The target is Dinitrogenase iron-molybdenum cofactor, from Eubacteriales.

Target sequence: MKVAVPSEGSNICTHFGHCESFTIAEVEDGKVLNKKVLDAPPHEPGLLPRLLAGEGVNVVIAGGMGSRAQDLFAQQNIKVISGASGPIDDALVAFIKGILKTGPNVCDH

Starting nanobody, numbered sequentially along its chain: QVQLVETGGGLVQPGGSLRLSCTASGFTFSIKFMTWYRQAPGKQRELVAVIDNDGDWTNYTDSVRGRFTISRDNTKNMVYLQMNSLKPEDTAVYYCNVIAPSSWGQGTQVTVSS

This is the structural model for those sequences.
Amino acid sequence: MKVAVPSEGSNICTHFGHCESFTIAEVEDGKVLNKKVLDAPPHEPGLLPRLLAGEGVNVVIAGGMGSRAQDLFAQQNIKVISGASGPIDDALVAFIKGILKTGPNVCDH
Amino acid sequence: QVQLVETGGGLVQPGGSLRLSCTASGFTFSIKFMTWYRQAPGKQRELVAVIDNDGDWTNYTDSVRGRFTISRDNTKNMVYLQMNSLKPEDTAVYYCNVIAPSSWGQGTQVTVSS
């Protein structure tokens, strides 16, 4: 399945609305198989969720995300895991293992 | 040792239904996302459906949306795929899967033909 991470260099972007890019990773067989980086699209309501859905993304791992943005992802059937931080590759490995740490207000517990 | 055992495949006419079952063992099932994949002859394995650890969120590939339903029972370590309105294009071997630890079962054959 495919996971997207809002990115600032090699780290999870802390401010969803100002991210440089999105890293899309295919995860299978305990591994990150394919990574690609997409430049952040224009700031237009619902555009990014639709683009990521078109890429076949199922999950977004983000640092912080406002409730309006989370609703737009939910409309595309994309699960948001918010409150993540640090290196993108560490978050992907933690997600694969089912041990991804998140902030206290994440809805995935 | 991780094991995934798929059952419930068979031969069915177009418009028919099947319910696939997957029994999982050898890992902590209740903390893992589970998936169904399928592989038609001469094709790459493709994602069909995904379900989160609690079963509160699901998603599907576009070609099965509205026809297939993924579900899970964490008390039995089982994941299911209810397949309705089956089409010849759904003919494939179906596999349940967990991203890690890496393991693939034998799959279960679904054949949709008149």

All structures and changes in binding described here were predicted by computer, and none was measured in an experiment.

The first variant carried W57F and N59Y in the nanobody's CDR2 and was predicted to be severely damaging. In the starting design, W57 lay against target N58, N77, I78 and K79, and both W57 and N59 hydrogen-bonded to the backbone of target N77. Phenylalanine has a smaller ring than tryptophan and lacks its NH donor, while tyrosine is much bulkier than asparagine. Either could have spoiled the fit, but the variant had no reliable modelled placement to examine.

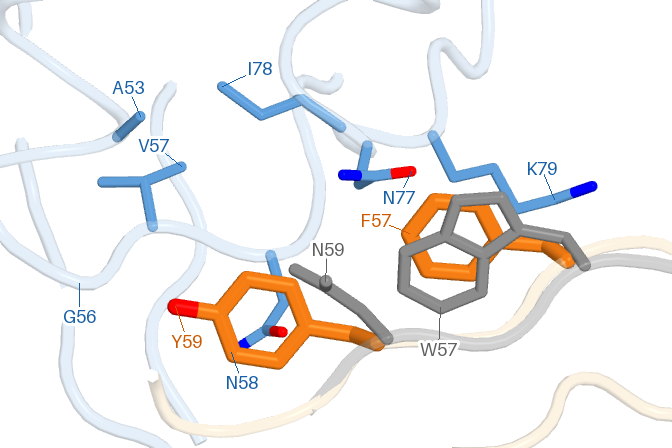
W57F and N59Y overlaid on the earlier pose near target N58, N77, I78 and K79, with old side chains in gray, new ones in orange and target residues in blue. Each close-up shows one of several predicted models, with close polar atoms joined by dashes; the text follows the consensus of the predictions, so the two can differ.

K32V with W57H came out far behind the starting design in the prediction. The binder's K32, in CDR1, had donated a hydrogen bond to the backbone of target K97, which a valine side chain cannot do. Histidine retains a ring NH but offers much less surface than tryptophan. The new contacts were uncertain, so these losses are inferred from chemistry alone.

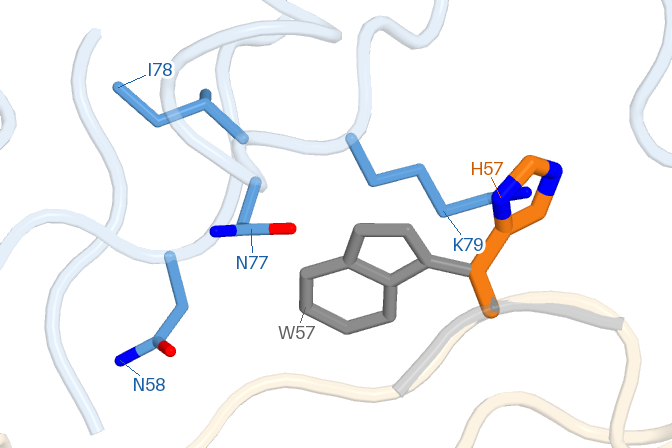
W57H superimposed on the earlier pose, beside target N58, N77, I78 and K79.

The combination of N53H, N59T, I99W and A100H was predicted to be damaging. In CDR3, I99 had rested against target M1 and I96, with A100 also touching that isoleucine, and two large rings may have crowded this spot. In CDR2, threonine may have been too short to keep the bond to target N77, while N53 had no consistent contact to lose. No dependable complex emerged to separate these effects.

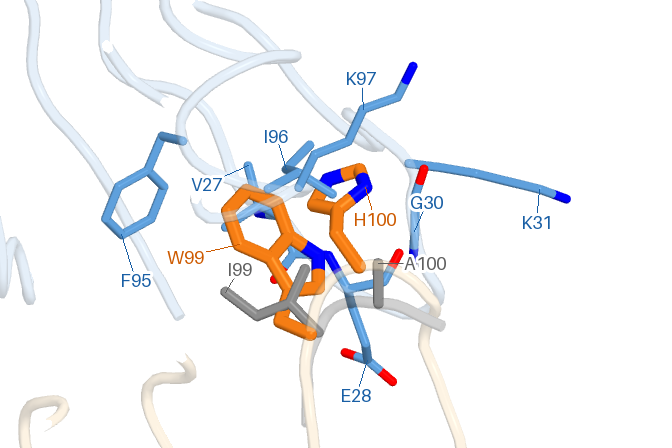
I99W and A100H placed on the earlier pose, near target V27, G30, F95 and I96.

Pairing F33W with I99V left the next variant behind the starting design in the prediction, with its position on the target unresolved. F33, in CDR1, had contacted target M1, K79 and F95, sharing the methionine with the binder's I99. Both replacements were hydrophobic, one larger and one smaller, which suggests that this patch depends on shape as well as greasiness.

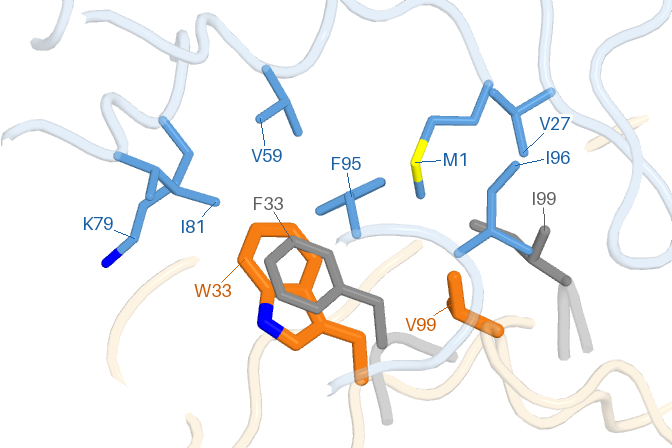
I99V and F33W with target M1, V27, K79, F95 and I96.

K32Y and S102G together were predicted to be advantageous, and this variant became the best design so far. Y32 preserved the hydrogen bond to the backbone of target K97 and added packing against target K97 and G98. In CDR3, G102 gave up the serine's hydrogen bond to target D29 and only grazed that loop. The tyrosine's extra surface plausibly outweighed the lost bond, although neither mutation was tested alone.

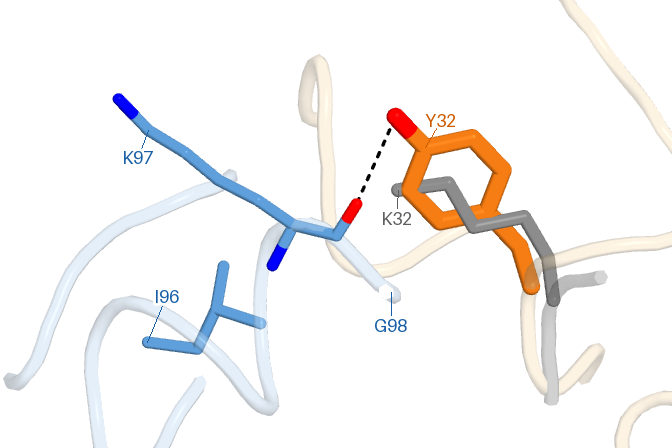
K32Y beside target I96, K97 and G98.

Adding F33W, D52Y, W57Q and A100W to that design was predicted to be highly damaging. D52, in CDR2, had formed a salt bridge with target K79, and the binder's F33 and W57 leaned on the same lysine. Such an arrangement suits lysine, whose hydrocarbon stem can lie against rings while its charged tip meets an acid. The variant altered all three partners and added bulk next to target I96, and it could not be placed with confidence.

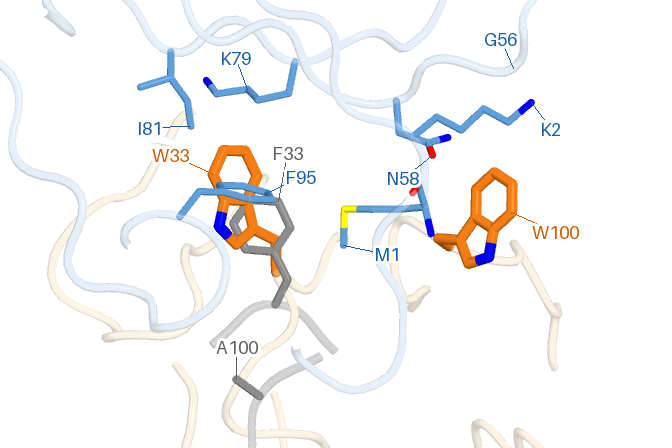
F33W and A100W with target M1, N58, K79 and F95.

A variant with F33L and G102R fell far behind the best design so far in the prediction. Leucine removed the flat ring that had met target M1, K79 and F95. Arginine might seem a natural partner for nearby target D29, but opposite charges help only if the geometry lets them meet. Without a trustworthy structure, neither mutation could be singled out.

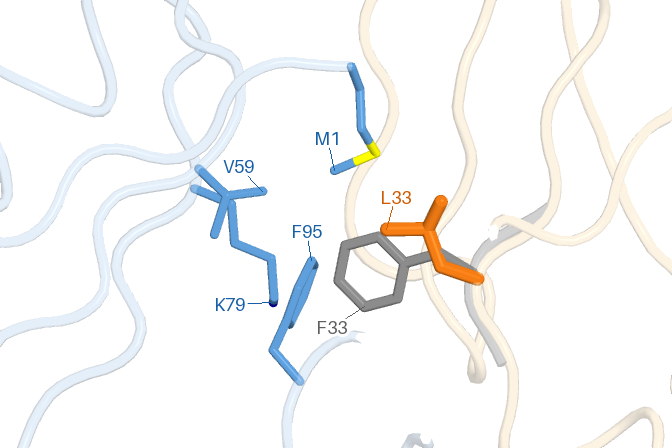
F33L overlaid on the earlier pose, among target M1, V59, K79 and F95.

In CDR1, I31L and Y32K were jointly predicted to be damaging. I31 had only brushed target K97 and G98, whereas Y32 had lain against both. The new contacts were unclear, but lysine at this position had supplied just a hydrogen bond in the starting design, so restoring it may have cost that packing.

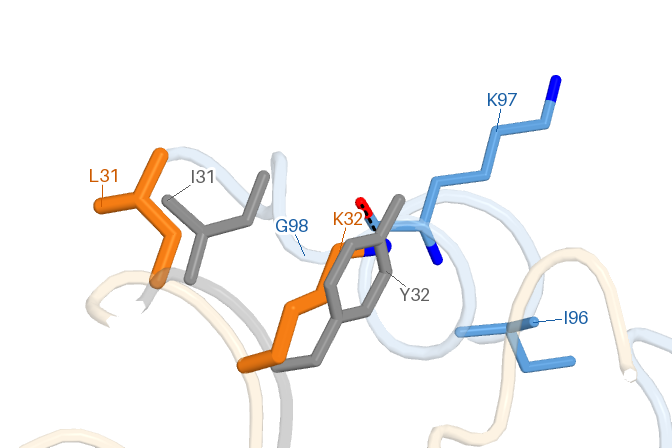
Y32K and I31L next to target I96, K97 and G98.

Y32Q with I99L came out ahead in the prediction, and both mutations were carried forward alongside G102. Q32 kept the hydrogen bond to the backbone of target K97 without the tyrosine's packing, so a ring was evidently dispensable. Like the isoleucine before it, L99 touched target M1, V27, F95 and I96 and made a backbone-to-backbone hydrogen bond with target G30. These contacts did not explain the gain.

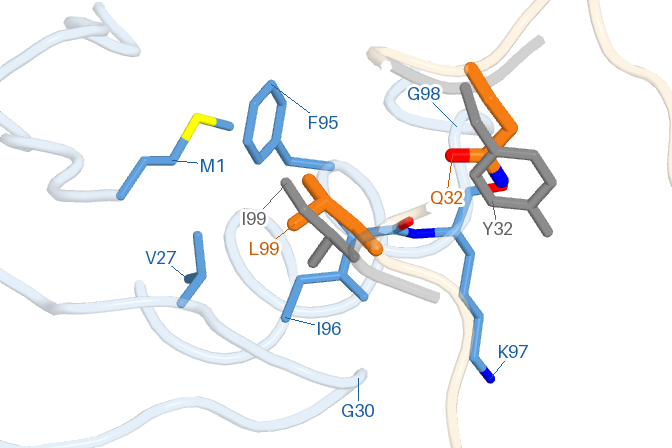
I99L and Y32Q with target M1, V27, G30, F95, I96 and K97.

The prediction put Q32I with W57Q far behind this new best design so far, and gave it no settled position on the target. Isoleucine's side chain cannot bond to the backbone of target K97. Glutamine can donate a hydrogen bond but lacks the broad face that W57 had presented to target N58, N77 and K79. As with the earlier replacements of W57, losing the indole was a plausible cause, though never an isolated one.

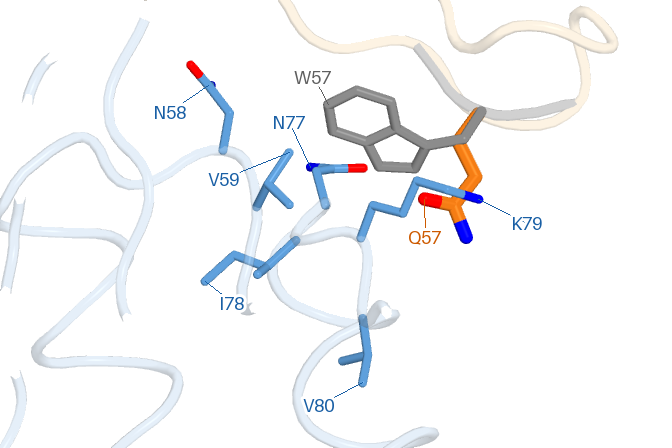
W57Q superimposed on the earlier pose, near target N58, N77, I78 and K79.

Two CDR3 mutations, A100Y and P101L, were predicted to be damaging. Y100 packed against target I96, which the alanine had only skimmed, and L101 stayed as marginal to target D29 and G30 as the proline had been. Meanwhile, the binder's framework residue W104 lost its packing on target D29. The larger side chains may have shifted the loop, gaining one contact at the expense of another.

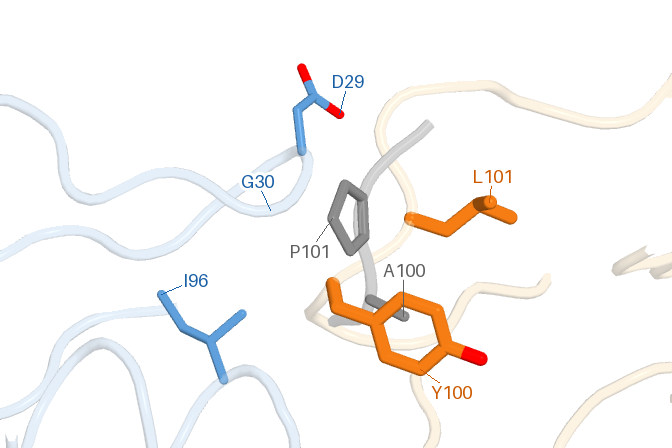
A100Y and P101L beside target D29, G30 and I96.

With I31T and Q32G, the nanobody came out behind the best design so far in the prediction. T31 made only glancing contact with target G98, where isoleucine had packed. G32 lost the hydrogen bond to the backbone of target K97 and had no lasting contact at all. Removing that side chain, and adding glycine's flexibility, may have loosened CDR1 from the target.

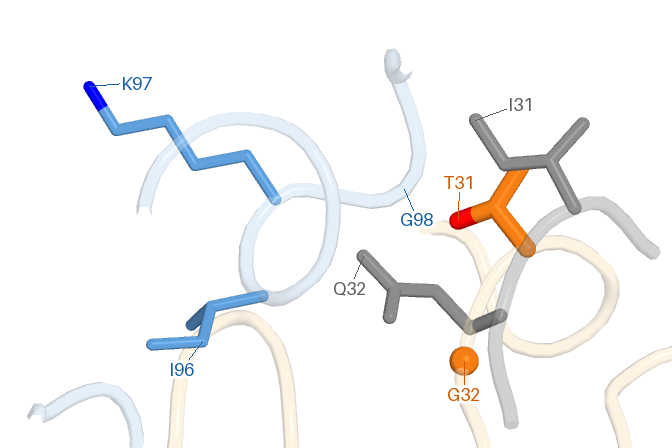
Q32G and I31T near target I96, K97 and G98.

F33Y combined with L99A was predicted to be strongly damaging. A99 retained the backbone bond to target G30 but lost all of the leucine's packing against target M1, V27, F95 and I96. Y33 still met target M1 and F95 but exchanged target K79 for V59, and the binder's D52 also stopped packing on that lysine. The uncovered hydrophobic patch was the likeliest cause, although the tyrosine may have contributed.

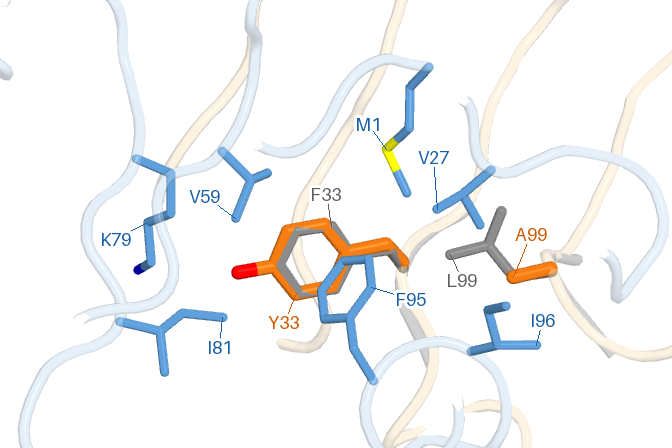
L99A and F33Y among target M1, V27, V59, K79, F95 and I96.

Another variant brought together I31G, F33V, V50S and D52E, and it trailed far behind in the prediction. Glycine and valine cut back the side chains that had covered target G98 and the surface around target F95, respectively. V50 had only lightly touched the target. Glutamate kept the negative charge facing target K79, but its extra length may have misaligned the salt bridge. The modelled complex was too uncertain to check these ideas.

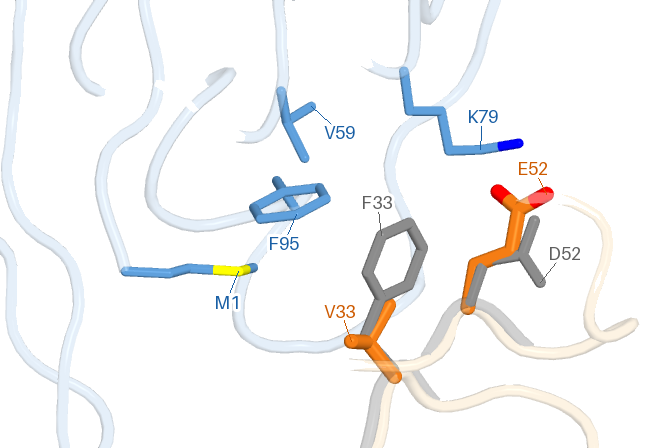
F33V and D52E placed on the earlier pose, with target M1, V59, K79 and F95.

Q32K and P101A were predicted to be very damaging as a pair, and no reliable binding arrangement was found. The earlier contacts offered little explanation: lysine at binder position 32 had bonded to target K97 in the starting design, much as glutamine did, and P101 had scarcely touched target D29 and G30.

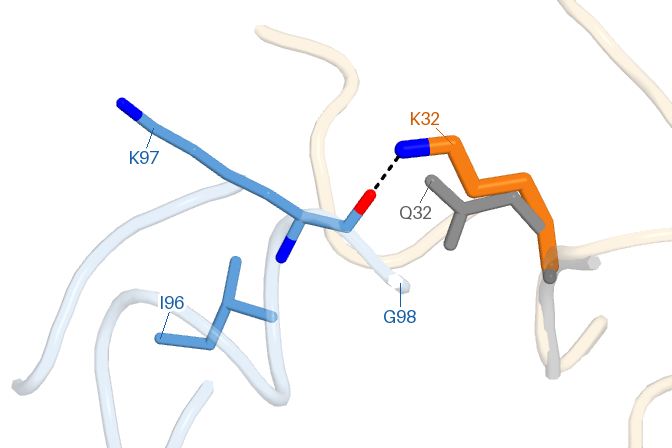
Q32K next to target I96, K97 and G98.

L99F with P101L landed far behind the best design so far in the prediction. L99 had nestled among target M1, V27, F95 and I96, where a rigid ring may not fit without disturbing the backbone bond to target G30. This remained an inference, since the new contacts were unresolved and P101L had also appeared in an earlier unfavorable variant.

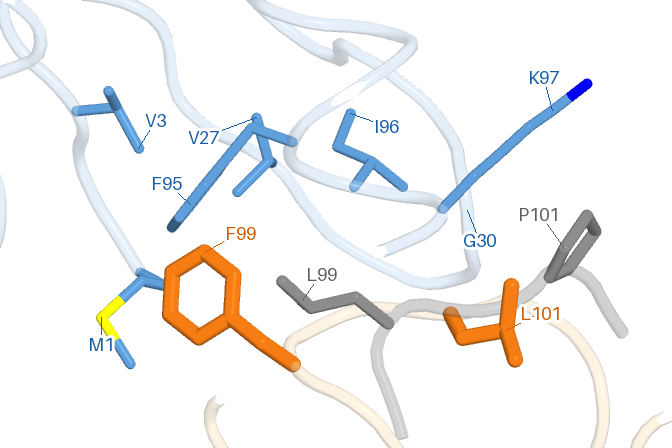
L99F and P101L with target M1, V27, G30, F95 and I96.

The set I31T, L99I, P101A and G102N was predicted to be advantageous, and all four were kept. T31 packed against target G98 and added a hydrogen bond to its backbone, which it had not done when its neighbor was glycine instead of Q32. A101 gained a backbone-to-backbone bond with target G30, plausibly because alanine has the backbone NH that proline lacks. I99 held the leucine's contacts except target M1, and N102 only brushed target D29. Elsewhere, the binder's F33 reached target V59, W57 reached target I78 and N59 bonded to target N58, while W104 lost its packing on target D29. No single mutation could take the credit, and both I31T and P101A had appeared in variants that fell behind, so their value may depend on the surrounding sequence.

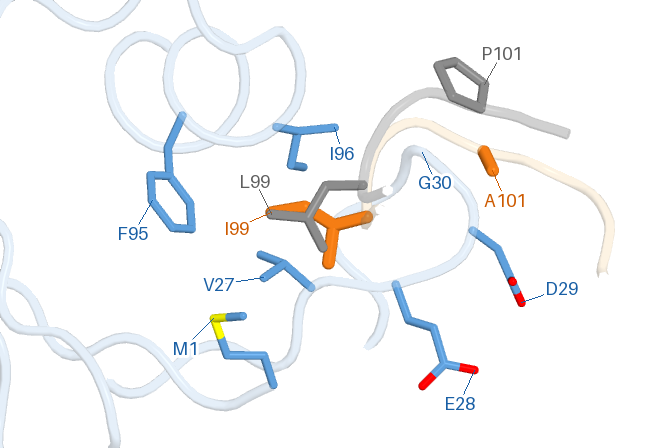
L99I and P101A near target V27, D29, G30, F95 and I96.

That variant was the best overall and came out far ahead of the starting design in the prediction, with a moderately confident modelled interface. Its net mutations were I31T, K32Q, P101A and S102N.

Final sequence: QVQLVETGGGLVQPGGSLRLSCTASGFTFSTQFMTWYRQAPGKQRELVAVIDNDGDWTNYTDSVRGRFTISRDNTKNMVYLQMNSLKPEDTAVYYCNVIAANSWGQGTQVTVSS

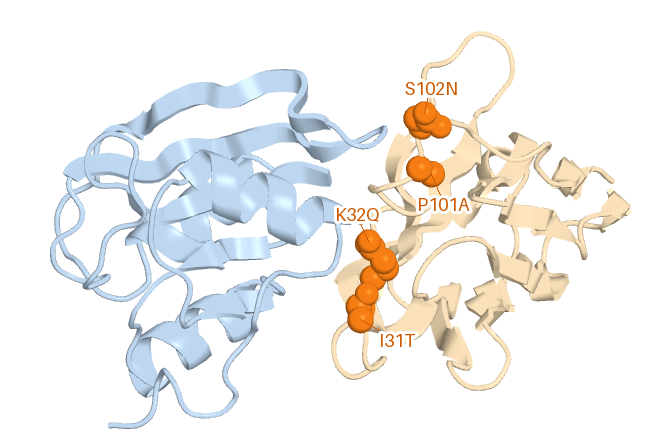
The whole final complex, with the target in pale blue, the binder in pale orange and the side chains that differ from the start as orange spheres.

For this target, the predictions favor a closely fitted hydrophobic center. On the binder, that means phenylalanine at 33, against target M1, V59, K79 and F95, and isoleucine or leucine at 99, against target V27, F95 and I96. In CDR2 they favor the broad ring of W57 across target N58 and N77 to K79, the short acid D52 opposite target K79, and the amide of N59 bonding to target N58 and N77. Framework W104, which was never varied, contacted target E28 and D29.

Around that center, the predictions favor modest residues that hydrogen-bond to the target's backbone: T31 to target G98, Q32 to target I96 and K97, and the main chain of I99 and A101 to target G30. Binder position 102 needed no close contact. They disfavor replacing F33, D52 or W57, making position 99 smaller or aromatic, removing the side-chain donor at 32 or returning it to lysine, and adding bulk at 100 and 101. Because every variant carried several mutations, these preferences are best read as applying to combinations of residues.